Scientist: The target is a putative single-stranded DNA binding protein from Caulacanthus.

Target sequence: MNVFIVTCKIISQPRLLRYKKKPLTTVIVLLYNNKTDKPLYHVTASARGKLGAELFHLYKQGDLVIVEGTIEIKKEKIYLNSSYPKNVKTINLKIITIHPTHHILEFKT

Starting nanobody: QVQLVESGGGLVQPGGSLRLSCAASGFDIYYLEMYWVRQAPGKGPEWLSHMEEYDGTTKYTDSVKGRFTISRDNAKNTLYLQMNSLKPDDTAVYYCVALGLFSPPRIYWGQGTQVTVSS

The two are predicted to dock like this:
Amino acid sequence: MNVFIVTCKIISQPRLLRYKKKPLTTVIVLLYNNKTDKPLYHVTASARGKLGAELFHLYKQGDLVIVEGTIEIKKEKIYLNSSYPKNVKTINLKIITIHPTHHILEFKT
Amino acid sequence: QVQLVESGGGLVQPGGSLRLSCAASGFDIYYLEMYWVRQAPGKGPEWLSHMEEYDGTTKYTDSVKGRFTISRDNAKNTLYLQMNSLKPDDTAVYYCVALGLFSPPRIYWGQGTQVTVSS
Repeated sequence: MNVFIVTCKIISQPRLLRYKKKPLTTVIVLLYNNKTDKPLYHVTASARGKLGAELFHLYKQGDLVIVEGTIEIKKEKIYLNSSYPKNVKTINLKIITIHPTHHILEFKT
Repeated sequence: QVQLVESGGGLVQPGGSLRLSCAASGFDIYYLEMYWVRQAPGKGPEWLSHMEEYDGTTKYTDSVKGRFTISRDNAKNTLYLQMNSLKPDDTAVYYCVALGLFSPPRIYWGQGTQVTVSS
């Protein structure tokens, strides 16, 4: 199991997919590559339980955060329409911890 | 969330040119795989061209290669299809389609714009 620490920019509104029993929040993040000028990648990041509630309530699009997490890669066939299949690979960053890179929560306006 | 609106269709004579636009909102198209698809009356959809996210690598089906050019303007969040040397067989409704490789993947369709090539 590989754990990564990575700087991310939140580029979508967090979405709460399960509220009552085990909150699950997802968000699209942009990963920074500090070693090169190559384009950044986007992935879906997810958080469960208390952290999921925290992600949903305390973070927003535009926030720059530091995430500790694990990568899950899923290969699947999707249909762009009923007769046009496409094999795709999606990446999910499962969040273990999340921290703001500055105290943006202190300046809620 | 992602919304796509095509424009620029119309009536054109054989050999003519049209430029289609697809204005996107709700997400930056830089991060999306973008497609042009057409559907002629009584036919199934034909996937003409696409542009990959990020570097914008383009691909074309053989029937339009050399005549059609896909491009984007990231600052305007708009995808384009330049169509040259139009033939009556190009008559169809043209759709802009976006694929977001999210978890789960999401597919977004525009409403379509009519292109008619006739004398």

Colleague: All structures and binding outcomes here are computed predictions, with no experiments behind them.

Scientist: Numbering sequentially along each chain, how does Y54F/L99F in the binder affect affinity?

Colleague: Predicted affinity falls sharply. Y54 hydrogen-bonds to target H42, and L99 sits against target I78, L80 and K86. The mutant cannot be placed reliably, so the lost hydroxyl and the added bulk at 99 are both suspects.

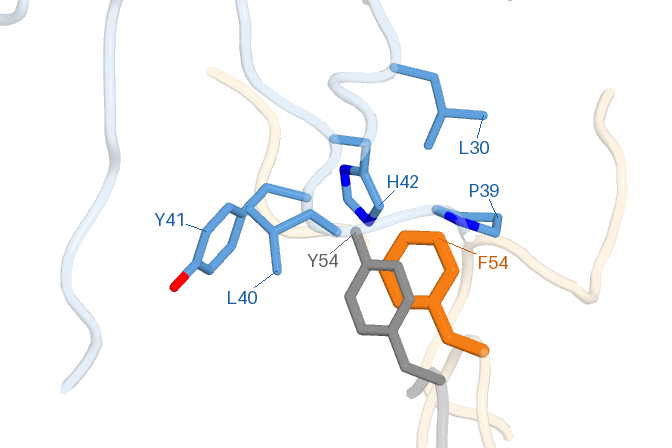
Y54F near target Y41 and H42, with the old side chain gray, the new one orange and target residues blue. Here and below, any dashes link polar atoms that lie close in one sampled model; a bond that most other predictions lack is treated as absent in the text.

Scientist: How would you characterise L101D/S103D?

Colleague: Modelled binding is badly impaired, with no dependable pose. L101 normally touches target V88, and S103 meets target T44. Partly burying two carboxylates there may be too costly.

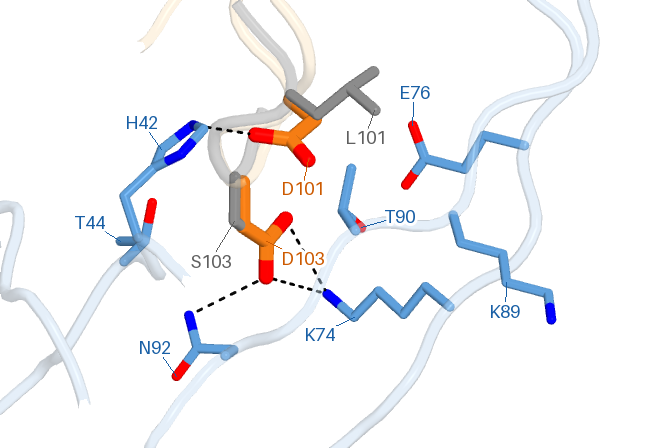
L101D/S103D with target T44, E76 and K89.

Scientist: Does Y31S/Y35Q enhance binding?

Colleague: No, it greatly reduces predicted binding. The swaps remove rings that rest on target I11, L30 and H42, and on target L80, respectively. Lost aromatic packing could explain it, though the new contacts are uncertain.

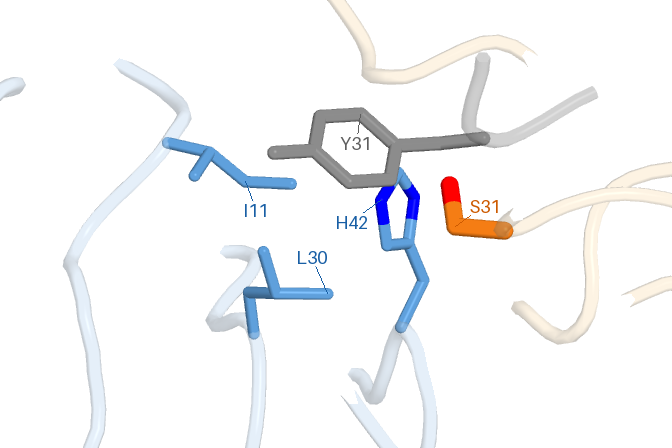
Y31S beside target I11, L30 and H42.

Scientist: What is your best estimate for I107V?

Colleague: It strengthens binding, by this prediction, and becomes the baseline. Valine keeps isoleucine's contact with target L80, while binder W109 gains one with target N81. The shorter side chain may let this region settle closer.

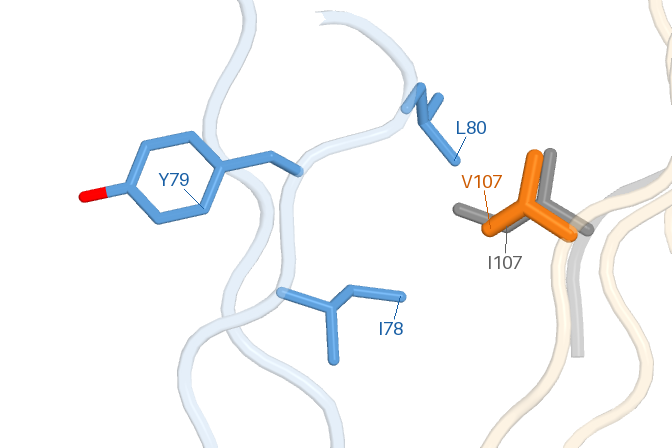
I107V beside target I78, Y79 and L80.

Scientist: Does Y31I/S103G leave binding unchanged?

Colleague: No, computed binding goes down. I31 keeps target H42 but loses I11 and L30. G103 retains the backbone hydrogen bond to target T44 without the packing, and binder W109 lets go of target L80 and N81.

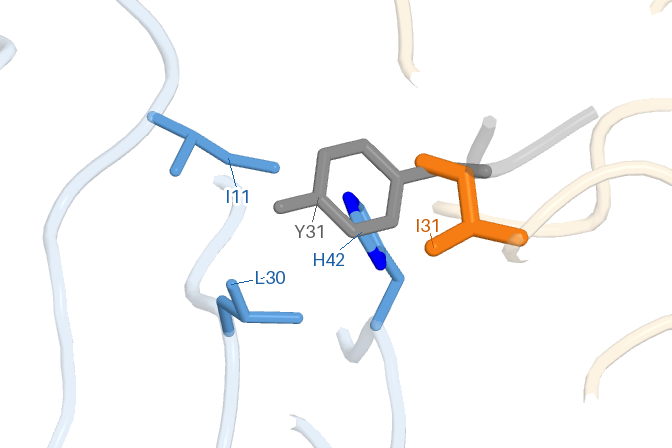
Y31I with target I11, L30 and H42.

Scientist: What does V107A do to affinity?

Colleague: Expected affinity drops steeply, and no trustworthy pose emerges. Isoleucine and valine both reach target L80, so alanine is probably too short.

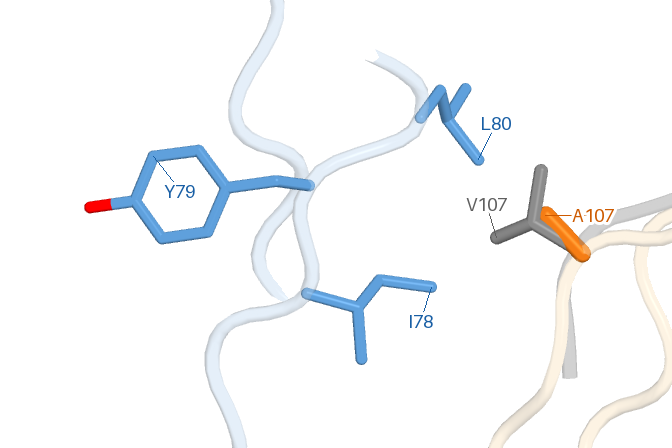
V107A near target I78, Y79 and L80.

Scientist: What is the outcome of Y31D/F102S?

Colleague: Severely impaired binding is predicted. Y31 covers target I11, L30 and H42, and F102 covers target I28. The mutant's placement is unresolved, but small polar groups seem ill suited to this largely hydrophobic patch.

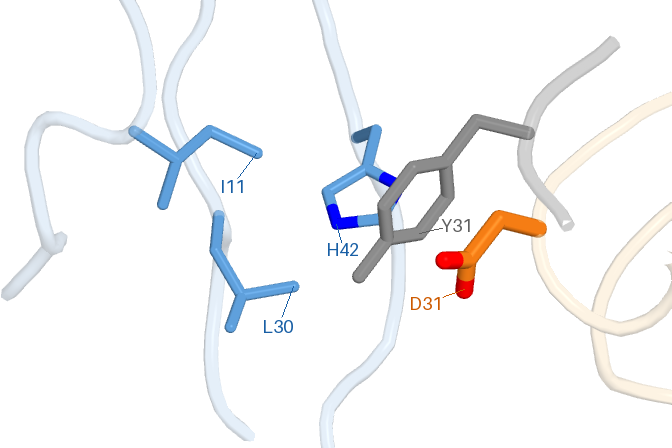
Y31D beside target I11, L30 and H42.

Scientist: Does D28S/S103A improve binding?

Colleague: Yes, it enhances predicted binding, and both swaps join the baseline. A103 keeps the backbone hydrogen bond and packing with target T44 and adds target N92, suggesting serine's hydroxyl is dispensable. Binder position 28 has no consistent contact before or after, but either swap could contribute.

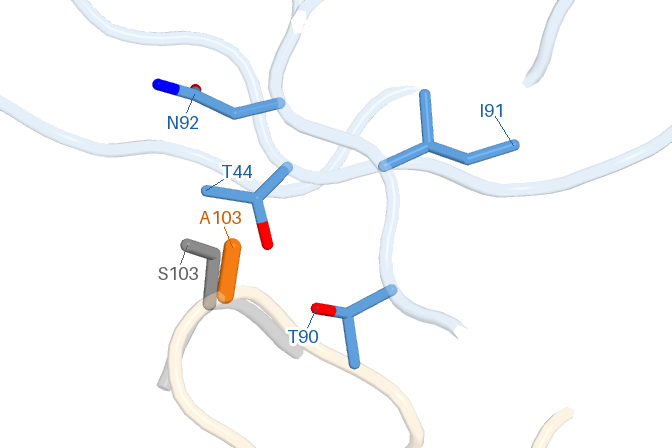
S103A with target T44 and N92.

Scientist: Would L99M/P105K strengthen, weaken or preserve binding?

Colleague: Weaken it greatly, by this prediction, and the pose shifts. Binder position 99 trades target I78, L80 and K86 for V88. Position 105 trades target E76, I78 and T90 for a hydrogen bond to the K89 backbone. Binder Y35, W47 and H50 gain contacts, but F27 and Y31 both leave target I11.

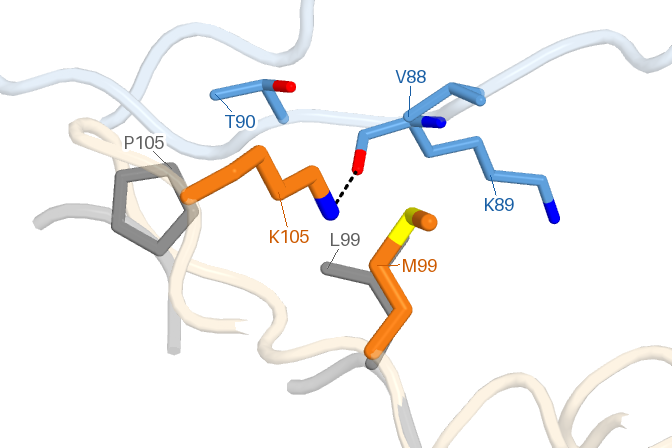
L99M/P105K near target V88, K89 and T90, with the old binder overlaid on the new pose.

Scientist: Is binding the same with E33G/P105E?

Colleague: No, modelled binding goes far down, without a reliable pose. Glycine cannot make E33's salt bridge to target K86, and glutamate in place of the rigid proline might repel target E76.

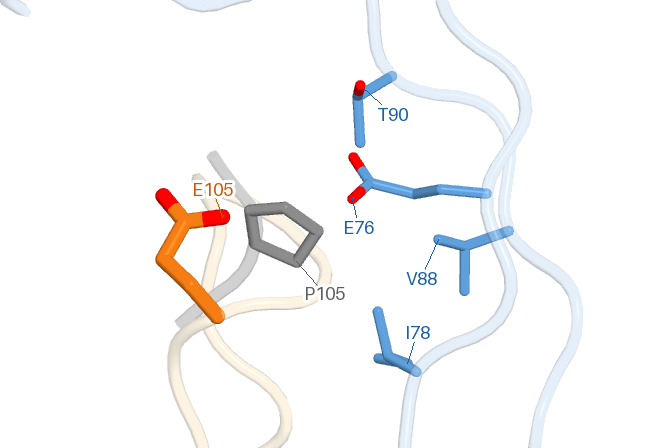
P105E overlaid on the earlier pose, near target E76, I78 and T90.

Scientist: How does R106E affect affinity?

Colleague: Predicted affinity decreases sharply, and the binder has no convincing placement. R106 lies near the similarly charged target R15, so glutamate looks chemically suitable. The contacts don't explain this result.

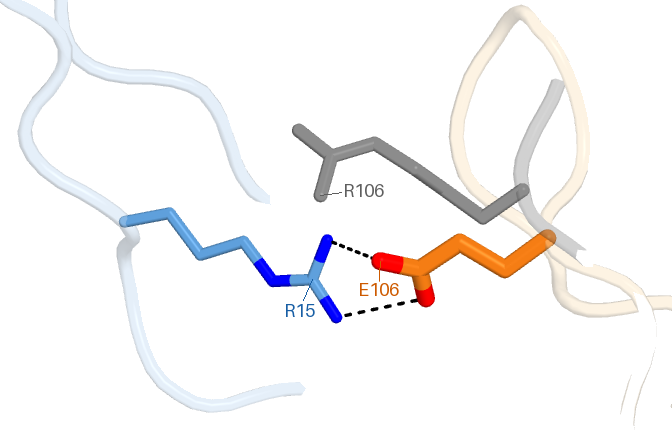
R106E beside target R15.

Scientist: How would you describe binding with Y54V/L101W?

Colleague: Heavily impaired in the prediction, with the pose uncertain. Valine cannot reproduce Y54's hydrogen bonds to target H42, and tryptophan may crowd target V88, where leucine fits.

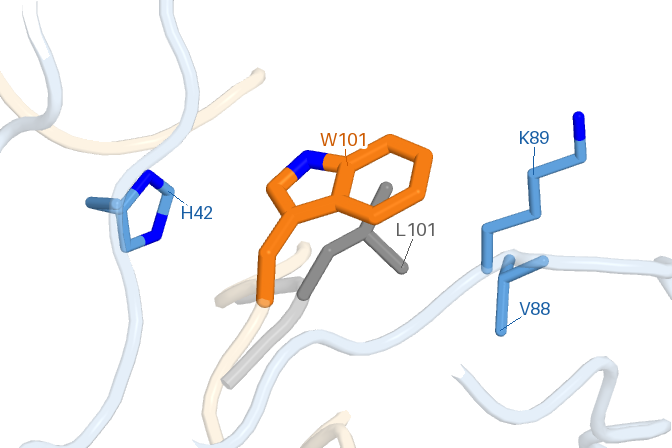
L101W near target H42, V88 and K89.

Scientist: Does Y54N/L101N enhance binding?

Colleague: No, it reduces computed binding. N54 loses the hydrogen bonds to target H42 and only grazes L40 and Y41. N101 exchanges packing against target V88 for a hydrogen bond to the K89 backbone, apparently too little compensation.

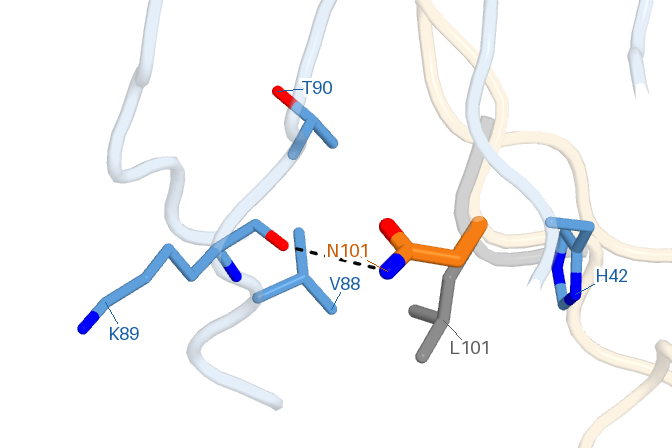
L101N with target V88 and K89.

Scientist: What is your estimate for Y35H/L101K?

Colleague: Predicted binding is roughly preserved, and the baseline stays. H35 keeps target L80 but loses Y84, while K101 still touches target V88, presumably through its hydrocarbon stem. Binder P45 gains target N81, whereas binder W47 and L99 shed some contacts.

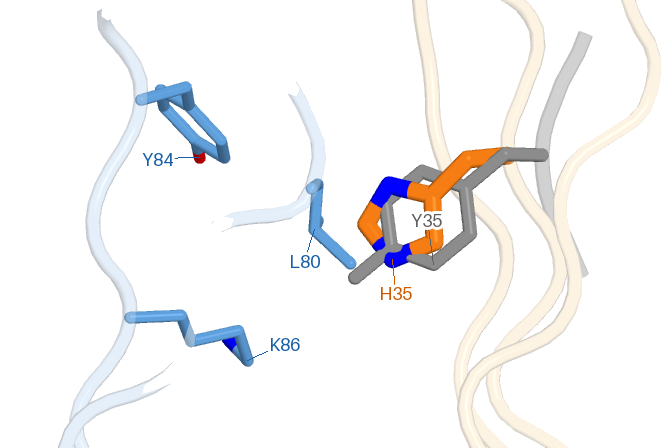
Y35H beside target L80, Y84 and K86.

Scientist: Does I29L/R106E leave binding unchanged?

Colleague: No, predicted binding goes up, and this becomes the baseline. E106 replaces a like-charge pairing with a salt bridge to target R15. Since R106E alone fares so poorly, I29L makes the difference here, though neither residue at 29 steadily touches the target. It might adjust the binder's CDR1 loop, but the contacts don't show how.

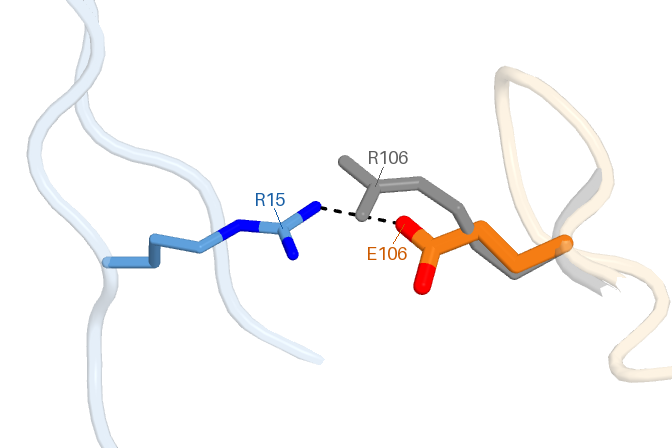
R106E with target R15.

Scientist: What is the effect of Y31I/L101V on affinity?

Colleague: A large decrease is predicted, with no settled pose. Both side chains get shorter, possibly losing reach toward target I11 and L30 from position 31, and toward target V88 from 101.

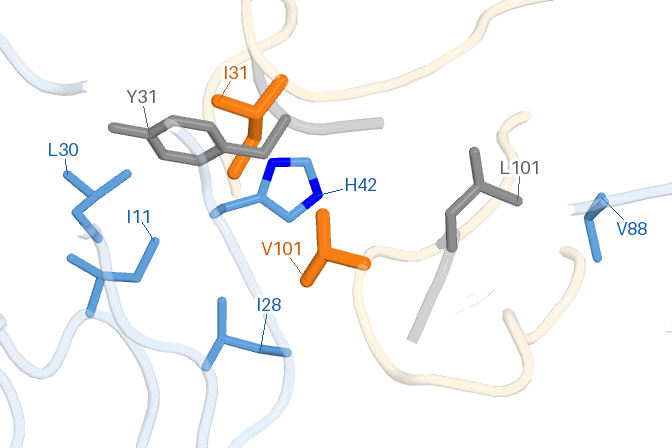
Y31I/L101V near target I11, L30, H42 and V88.

Scientist: How would you characterise Y31D alone?

Colleague: Modelled binding is strongly impaired. Aspartate touches and hydrogen-bonds to target H42 but abandons I11 and L30. Binder F27 and Y54 also lose packing against target S12 and H42, respectively. A hydrogen bond seemingly cannot replace the ring's broad coverage.

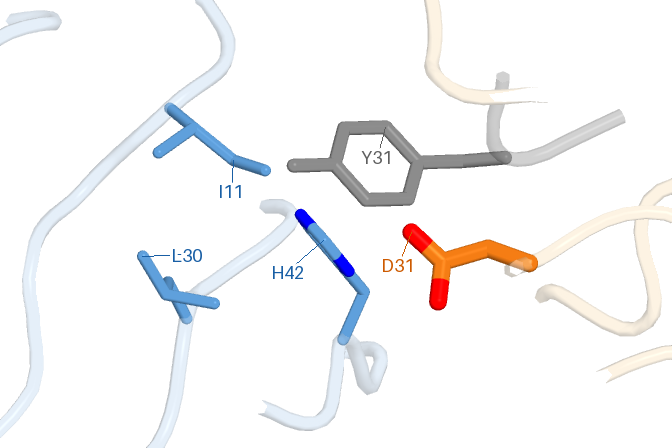
Y31D with target I11, L30 and H42.

Scientist: Does L101M/F102H enhance binding?

Colleague: No, expected binding is much reduced, and the new contacts are unclear. L101 rests on target V88, and F102 on target I28 and H42. Histidine's polarity may suit that surface poorly, though methionine could share the blame.

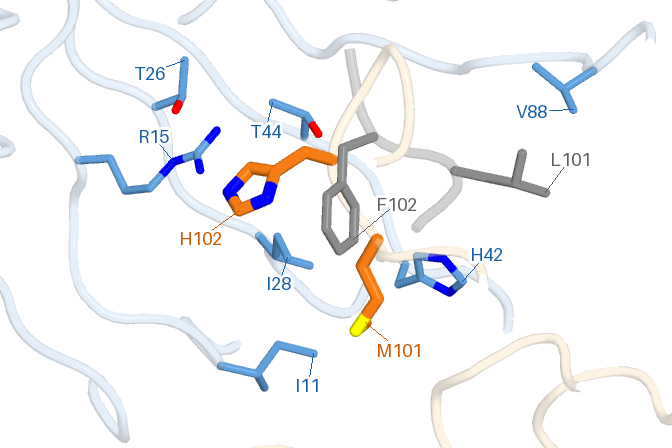
L101M/F102H near target I28, H42 and V88.

Scientist: Which design comes out best overall?

Colleague: The one carrying D28S/I29L/S103A/R106E/I107V. Its predicted binding is far better than the starting design's, with moderate confidence in the interface.

Final sequence: QVQLVESGGGLVQPGGSLRLSCAASGFSLYYLEMYWVRQAPGKGPEWLSHMEEYDGTTKYTDSVKGRFTISRDNAKNTLYLQMNSLKPDDTAVYYCVALGLFAPPEVYWGQGTQVTVSS

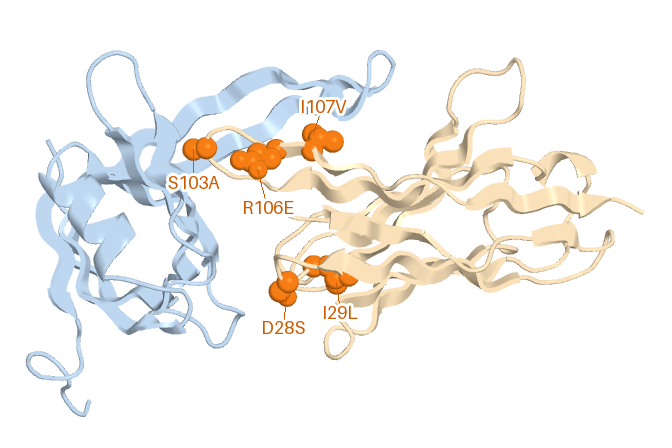
The final complex, with the target pale blue, the binder pale orange and side chains that differ from the start as orange spheres.

Scientist: What does this target want from a binder?

Colleague: The predictions favor aromatic coverage of target I11, L30, I28 and H42 by binder F27, Y31 and F102, with Y54 hydrogen-bonding to that histidine. Of these, Y31 has the most direct support. Around target I78, L80 and Y84, they favor packing from binder Y35, W47, L99 and P105, with valine at 107 ahead of both isoleucine and alanine. Binder A103 fits against target T44 and N92, while position 101 can meet target V88 with leucine or lysine.

Acidic binder residues at 33 and 106 pair with target K86 and R15, although E106 is favored only alongside L29. The predictions argue against aspartate at binder position 31 and alanine at 107. More tentatively, since those swaps come in pairs, they discourage replacing Y54, L99, F102 or P105.